A phenylalanine in a short loop between helical segments is the most distinctive residue of this site on a bacterial DUF2442 domain-containing protein. Beside it lie further nonpolar side chains, a strand and several acidic residues. The binder is a nanobody of 126 residues, and both chains are numbered sequentially rather than by an antibody scheme.

Target sequence: MKFHKVKDVSALSNLRLNIQFTNGTTKIYDVAPLMQRFSVFKILGDEALFRDVKVEQGGYGIVWNDDLDLSCDEL

Starting nanobody: QVQLVESGGGLVQAGDSLRLSCAASGRTDSINYVAWFRQAPGKEREFVAAIDWNRGKTYYADSVRGRFTISKDNAKNTVNLRMNSLKSEDTAIYYCAALDVGATALIKLPDAYDYWGQGTQVTVSS

Predicted structure:
Amino acid sequence: MKFHKVKDVSALSNLRLNIQFTNGTTKIYDVAPLMQRFSVFKILGDEALFRDVKVEQGGYGIVWNDDLDLSCDEL
Amino acid sequence: QVQLVESGGGLVQAGDSLRLSCAASGRTDSINYVAWFRQAPGKEREFVAAIDWNRGKTYYADSVRGRFTISKDNAKNTVNLRMNSLKSEDTAIYYCAALDVGATALIKLPDAYDYWGQGTQVTVSS
């Protein structure tokens, strides 16, 4: 498998995420560059929205709402 | 760097079918989505279709849904657009583009794509 499914996600300070993959590895992902690059992500500056991140059904990524997600390939 | 080369454009009659191909080379491991955009004279580029490079999920503009099919040949690193029931409104330069960010919110936004082919002309006469 060339990508790893997401098992768990939690929000950290400074627009970062702690990502746990099903293969047991973890990664810290920084969301700030996406917000700087693409206006659609700027709403993640709302801390309540940012912290309400969930693992997508099936582990193929993470989701904040119907319009904002990141795939496991991105992570 | 990713290089994209389109082929398969041409002049056809309304109702005909045409197949476009997009060959990807270079750092293809960085690709998240490949999309087709089109641009008619005097208009902005518009989204046509996209495919998730690794998982194969497809996305279509409403104007082409049911008529166009996007697919990927994993062995050749090519993405194909089969265009059926062509209309004069489909006349445009068709561009292949690659997105290196894994976010579905960006798929339909031309400005999110850093890698573009040079385009292939499709002309549909009535």
């Amino acid at each position: 498998m060339k990508f790893h499914k997401v098992k768990d996600v939690s929000a950290l300070s400074n627009l970062r995420l702690n990502i746990q993959f099903t293969n047991g590895t973890t990664k810290i992902y920084d969301v700030a560059p996406l917000m700087q690059r693409f206006s659609v992500f700027k709403i993640l500056g709302d801390e309540a929205l940012f912290r309400d991140v969930k693992v997508e059904q099936g582990g193929y990524g993470i989701v904040w709402n119907d319009d904002l997600d990141l795939s496991c390939d991105e992570l | 760097q990713v290089q994209l080369v389109e082929s398969g454009g041409g002049l056809v009659q309304a109702g005909d079918s045409l197949r476009l191909s997009c060959a990807a080379s270079g750092r293809t491991d960085s690709i998240n989505y490949v999309a087709w955009f089109r641009q008619a004279p005097g208009k902005e580029r518009e989204f046509v279709a996209a495919i998730d490079w690794n998982r194969g999920k497809t996305y279509y503009a409403d104007s082409v849904r049911g008529r166009f099919t996007i697919s990927k040949d994993n062995a050749k690193n090519t993405v194909n657009l089969r265009m059926n029931s062509l209309k004069s409104e489909d006349t445009a330069i068709y561009y292949c583009a690659a997105l290196d960010v894994g976010a579905t919110a960006l798929i339909k936004l031309p400005d999110a794509y850093d890698y573009w082919g040079q385009g292939t002309q499709v002309t549909v006469s009535s």

The phenylalanine is target Phe38. The nanobody's CDR3 loop packs around it and runs alongside the strand from Leu68 to Ser71, while CDR2 faces target Asp73. All structures here are models, and all effects on binding are computed from them rather than measured. Each candidate is built from and compared with the reference, the best design up to that point.

## Lysine at 105

The first candidate has lysine in place of Ala105, a CDR3 residue that rests against target Val40. Against the target, this makes for a worse predicted binder, and the starting design remains the reference. No reliable pose emerges, but a long, charged side chain plausibly suits a nonpolar neighbour less well than a methyl group does.

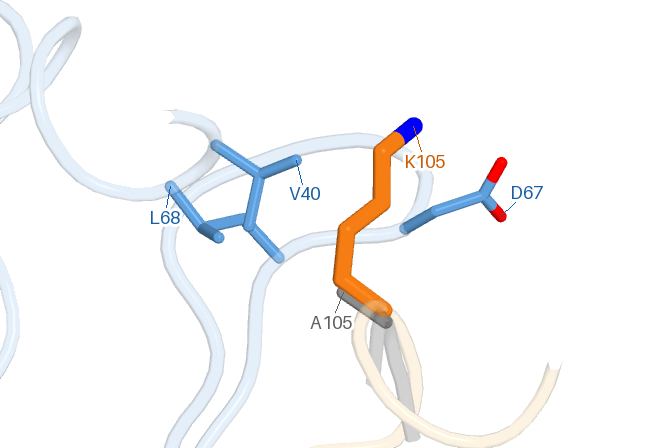
Lysine in place of Ala105 near target Val40, Asp67 and Leu68, with the old side chain gray, the new one orange and target residues blue. Each close-up shows one of several predicted models, with close polar atoms joined by dashes; the discussion ignores those that don't recur across predictions.

## Lysine at 32, tryptophan at 106

This candidate carries lysine in place of Asn32 and tryptophan in place of Leu106. Asn32, in CDR1, only grazes target Ser71, Asp73 and Glu74, whereas Leu106 packs against Phe38 and Phe41. Introducing the pair sharply lowers predicted affinity, and both are discarded. The binder cannot be placed with confidence. Tryptophan may crowd the phenylalanines, although its effect is not separable from that of the lysine.

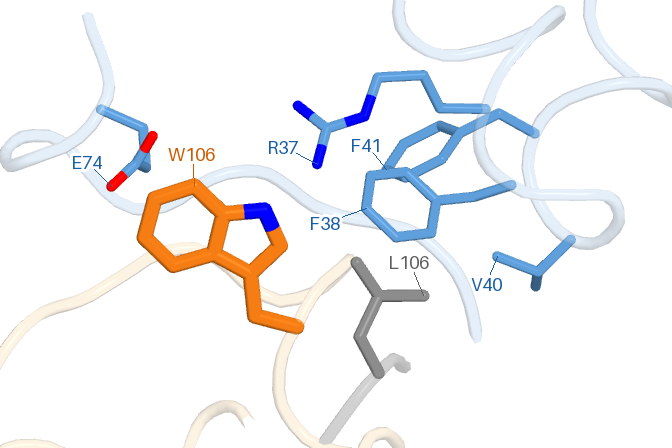
Tryptophan in place of Leu106, with target Phe38, Val40 and Phe41.

## Proline at 102

Here the substitution is proline in place of Gly102, whose CDR3 backbone hydrogen-bonds to the backbone of target Ser71 and also to Glu74. Predicted binding is greatly reduced, with no dependable pose, and glycine stays. Proline lacks an amide hydrogen and restricts the backbone, either of which could disrupt this close pairing.

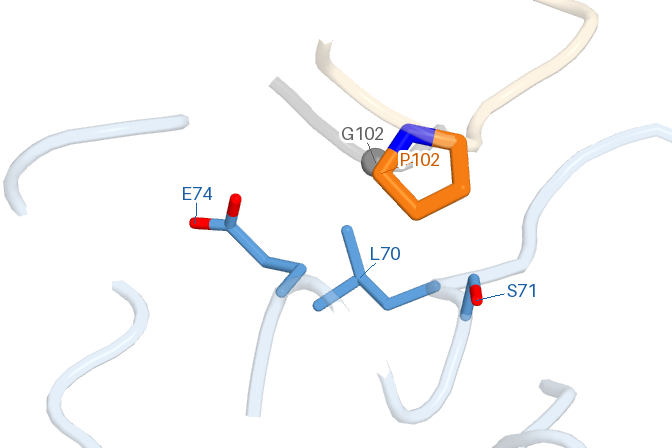
Proline in place of Gly102, beside target Leu70, Ser71 and Glu74.

## Phenylalanine at 106

Phenylalanine in place of Leu106 alters only the side chain that meets target Phe38 and Phe41. Relative to the reference, it greatly weakens the predicted association and is set aside. The modelled arrangement is uncertain. Since both side chains are hydrophobic, shape is the likelier cause: a rigid ring may not fit where branched leucine does.

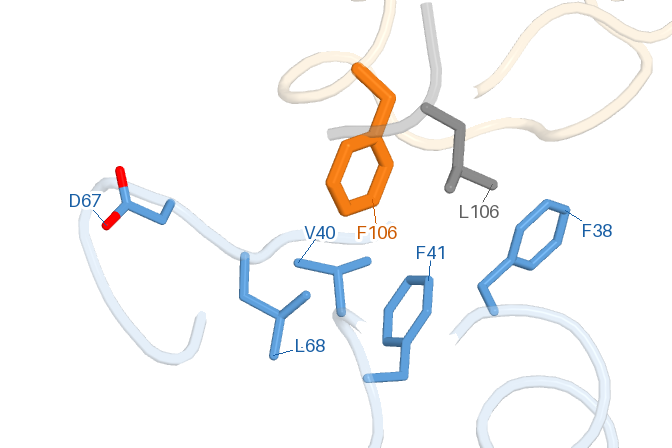
Phenylalanine in place of Leu106, with target Phe38, Val40 and Phe41.

## Tryptophan at 112

The next candidate has tryptophan in place of Ala112, another CDR3 contact of target Phe38. The result is a much worse predicted binder, so alanine is retained. No trustworthy complex is obtained, but a gap that accommodates a methyl group may simply be too small for an indole.

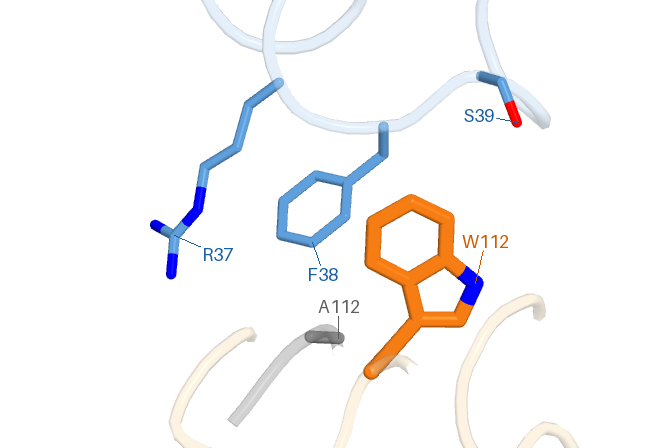
Tryptophan in place of Ala112, near target Arg37, Phe38 and Ser39.

## Glutamate at 102, phenylalanine at 112

Glutamate in place of Gly102 is combined with phenylalanine in place of Ala112. The old residues supply backbone bonds to target Ser71 and Glu74 and packing on Phe38, respectively. Introducing both lowers computed affinity steeply, leaves the pose unresolved and does not change the reference. Crowding at either position, or repulsion between glutamate and the acidic target, could be responsible.

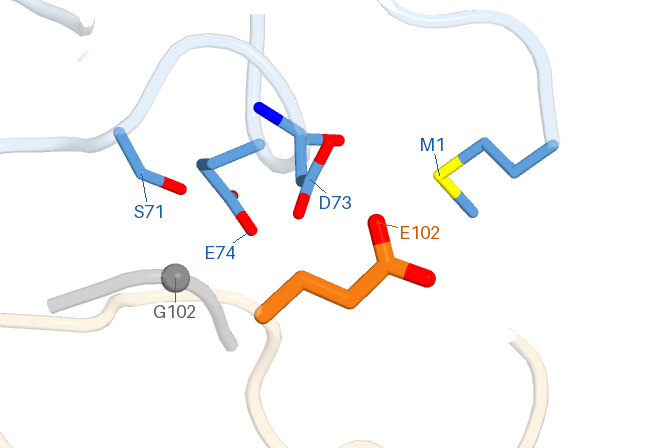
Glutamate in place of Gly102, with target Ser71, Asp73 and Glu74.

## Aspartate at 102

Aspartate in place of Gly102 puts a short acidic side chain on the backbone that bonds to target Ser71 and Glu74. Modelled binding is again much reduced, and the candidate is dropped without a credible pose. Charge repulsion may contribute, but uncharged proline also fares badly, which suggests a need for glycine's small size or conformational freedom.

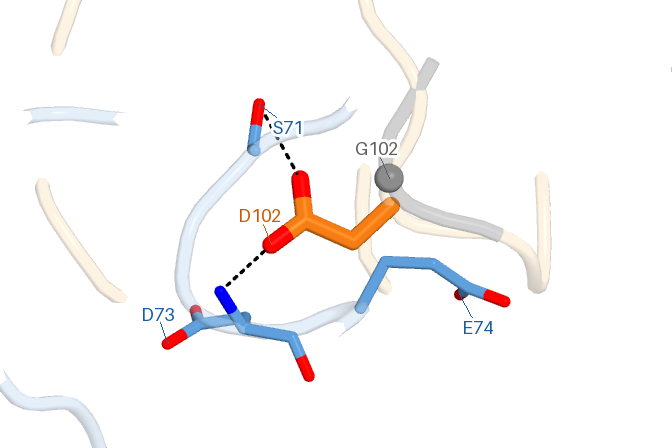
Aspartate in place of Gly102, with target Ser71, Asp73 and Glu74.

## Tyrosine at 102 and 114

This candidate has tyrosine in place of Gly102, the partner of target Ser71 and Glu74, and tyrosine in place of Asp114, which forms a salt bridge from CDR3 to target Arg37. Relative to the reference, the predicted association is far weaker, and neither is kept. No clear binding mode remains. The loss fits the other replacements of Gly102, so it says little about the salt bridge itself.

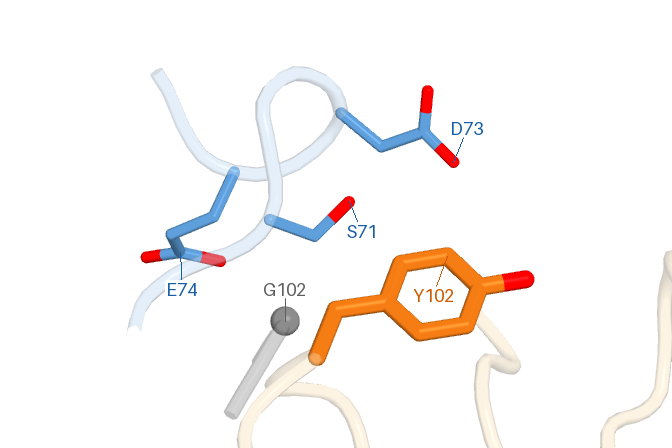
Tyrosine in place of Gly102, near target Ser71, Asp73 and Glu74.

## Glutamate at 55

Glutamate in place of Arg55 reverses the charge of a CDR2 residue that lies against target Phe3 and Tyr60 and forms a salt bridge with Asp73. This makes for a worse binder in the prediction, and arginine stays. Although the new contacts cannot be established, glutamate would face Asp73 with a like charge and offer the aromatic rings less surface.

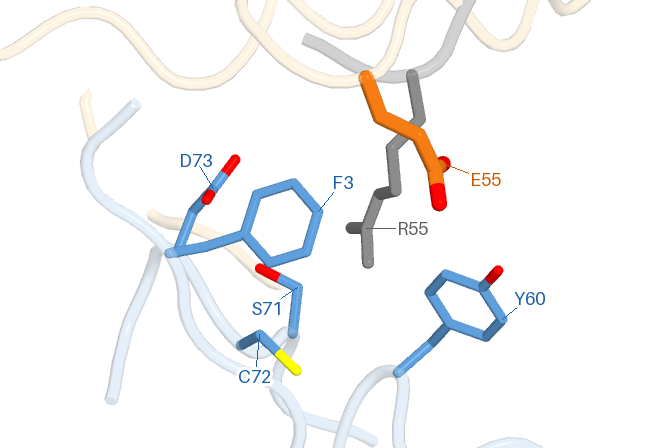
Glutamate in place of Arg55, with target Phe3, Tyr60 and Asp73.

## Glycine at 30

Glycine in place of Ser30 shortens a CDR1 residue that has no persistent contact with the target. Introducing it leaves predicted affinity about the same, and the reference stands. Glycine makes no lasting contact either, so the position appears peripheral to binding.

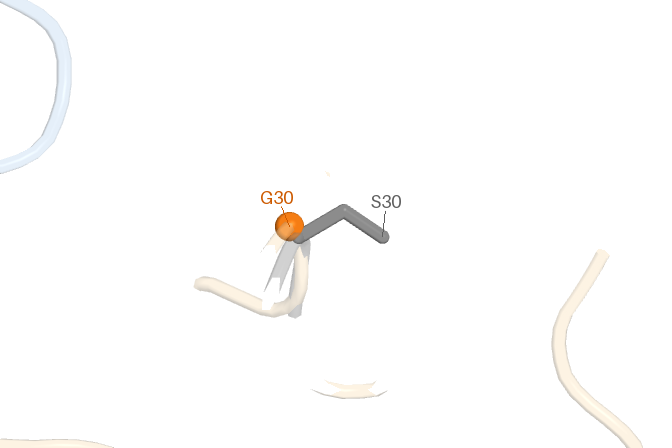
Glycine in place of Ser30, with no target residue close enough to be drawn.

## Asparagine at 52

Asparagine in place of Asp52 neutralises a CDR2 side chain that sits close to the like charge of target Asp73. Predicted binding improves, and this candidate becomes the reference. Asn52 hydrogen-bonds to Asp73, and binder Val101 gains packing against target Leu34. The amide, similar in size to the carboxylate, probably helps by turning a repulsion into an attraction.

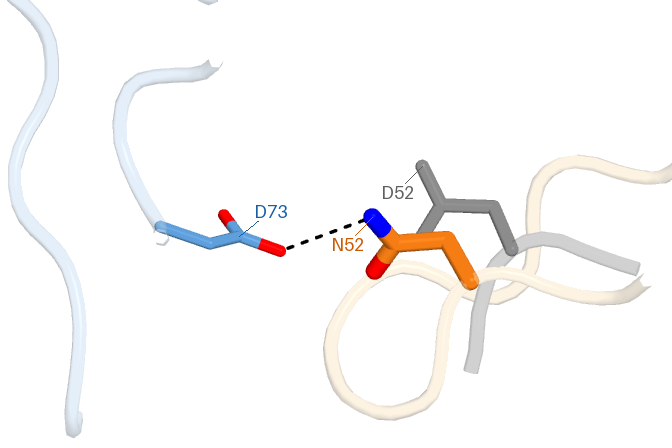
Asparagine in place of Asp52, beside target Asp73.

## Proline at 101, phenylalanine at 106

Two CDR3 substitutions follow: proline in place of Val101, which touches target Leu34 and Phe38, and phenylalanine in place of Leu106, which touches Phe38 and Phe41. Relative to the new reference, they greatly weaken the computed association and are rejected. The complex has no well-defined pose. Phenylalanine alone caused a large loss earlier and could account for this one, leaving the effect of proline unknown.

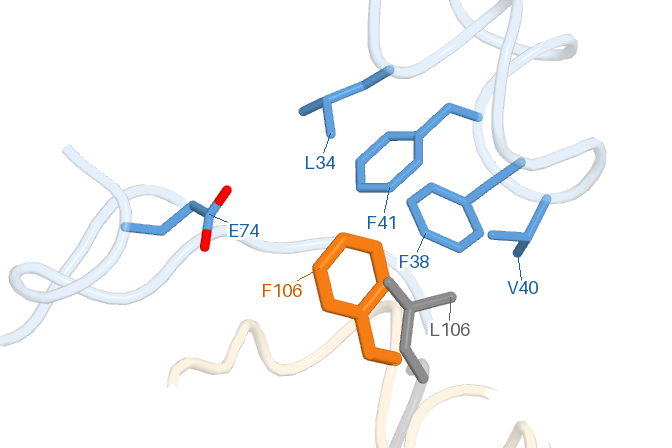
Phenylalanine in place of Leu106, with target Leu34, Phe38 and Phe41.

## Lysine at 55, asparagine at 104

Lysine in place of Arg55 accompanies asparagine in place of Thr104. Arg55 engages target Phe3, Tyr60 and Asp73, while Thr104, in CDR3, packs against Asp69 and hydrogen-bonds to it through both backbone and side chain. Together they make for a worse predicted binder and are not carried forward.

Lys55 retains Tyr60 but loses Phe3 and the salt bridge, and Asn104 loses the side-chain bond while keeping the other contacts. Positive charge alone may not replace arginine's reach and flat guanidinium group, though either substitution could cause the decline.

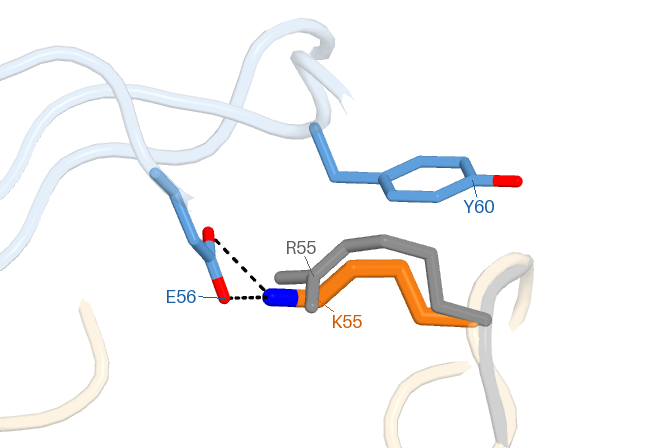
Lysine in place of Arg55 near target Glu56 and Tyr60, with the old binder laid onto the new pose.

## Isoleucine at 104

Isoleucine in place of Thr104 removes the hydroxyl that bonds to target Asp69, from a residue that also contacts it by packing and through the backbone. Introducing it raises predicted affinity, giving a new reference that also carries Asn52. Ile104 keeps the packing and the backbone bond, and the backbone of binder Ala105 now bonds to Asp69 as well. The hydroxyl thus appears dispensable, and a larger β-branched side chain may settle the loop better against the strand.

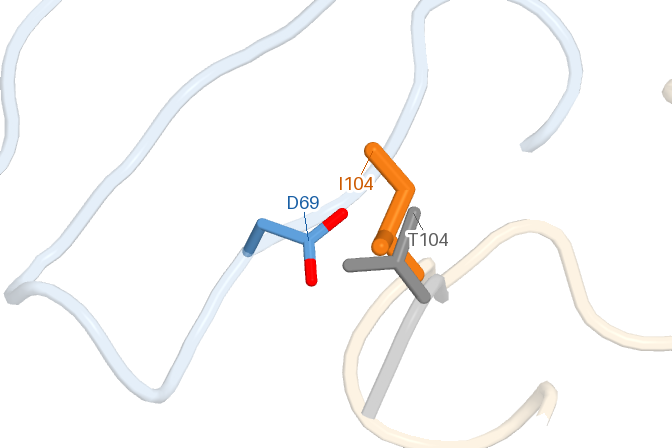
Isoleucine in place of Thr104, beside target Asp69.

## Threonine at 32, phenylalanine at 33

In CDR1, threonine in place of Asn32 is paired with phenylalanine in place of Tyr33. Asn32 brushes target Asp73 and Glu74, and Tyr33 has only slight contact with Ser71. Computed binding improves, and both substitutions join the reference. Neither new residue touches the target consistently, so the contacts do not explain the gain, and neither can be credited alone.

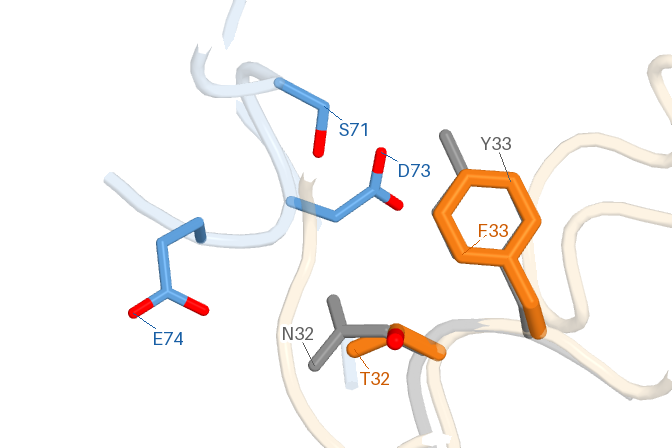
Threonine in place of Asn32 and phenylalanine in place of Tyr33, near target Ser71, Asp73 and Glu74.

## Lysine at 105 on the current reference

Lysine in place of Ala105 returns, now at a residue whose backbone bonds to target Asp69. Relative to the reference, it greatly weakens the predicted association, and alanine is kept. Lys105 preserves that bond, packs against target Asp66 and Asp67, and hydrogen-bonds to the Asp66 backbone. These added contacts do not account for the loss, but lysine forms no salt bridge and, on both backgrounds, may be too long or too costly to desolvate.

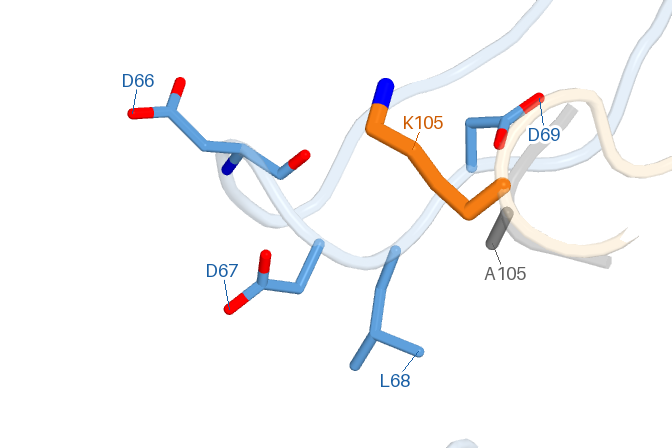
Lysine in place of Ala105, with target Asp66, Asp67, Leu68 and Asp69.

## What the target asks of a binder

The best design carries Thr32, Phe33, Asn52 and Ile104. It is predicted to bind far better than the starting nanobody, with moderate confidence in the modelled interface.

Final nanobody: QVQLVESGGGLVQAGDSLRLSCAASGRTDSITFVAWFRQAPGKEREFVAAINWNRGKTYYADSVRGRFTISKDNAKNTVNLRMNSLKSEDTAIYYCAALDVGAIALIKLPDAYDYWGQGTQVTVSS

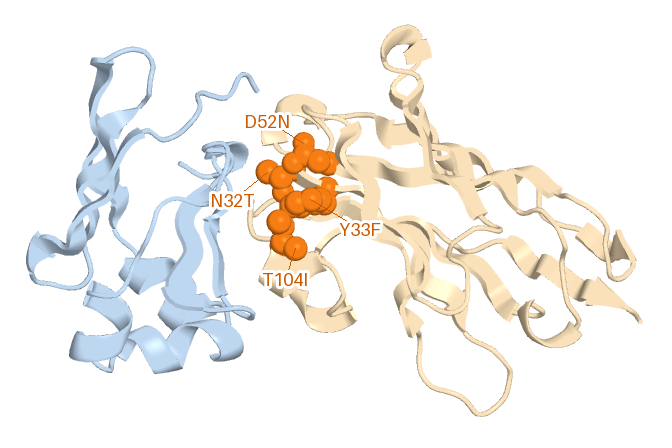
The final complex, with the target pale blue, the binder pale orange and side chains that differ from the start as orange spheres.

The predictions favor compact aliphatic side chains on the target's nonpolar patch: Val101 against Leu34 and Phe38, Ala103 against Phe41, Leu106 against both phenylalanines, and Ala112 against Phe38. Along the strand they favor backbone hydrogen bonding, with Gly102 meeting target Ser71 and Glu74, and Ile104 and Ala105 meeting Asp69.

Target Asp73 is best served by a neutral donor at binder position 52 and by arginine at 55, which also packs against Phe3, Tyr60 and Cys72. Binder Asp100 and Asp114 form salt bridges with target Arg37, although neither is tested in isolation. In CDR1, the predictions favor threonine and phenylalanine at 32 and 33 as a pair.

The changes to avoid, on this computed evidence, are replacing Gly102, placing aromatic rings at 106 or 112, putting lysine at 105, and presenting a negative charge to Asp73.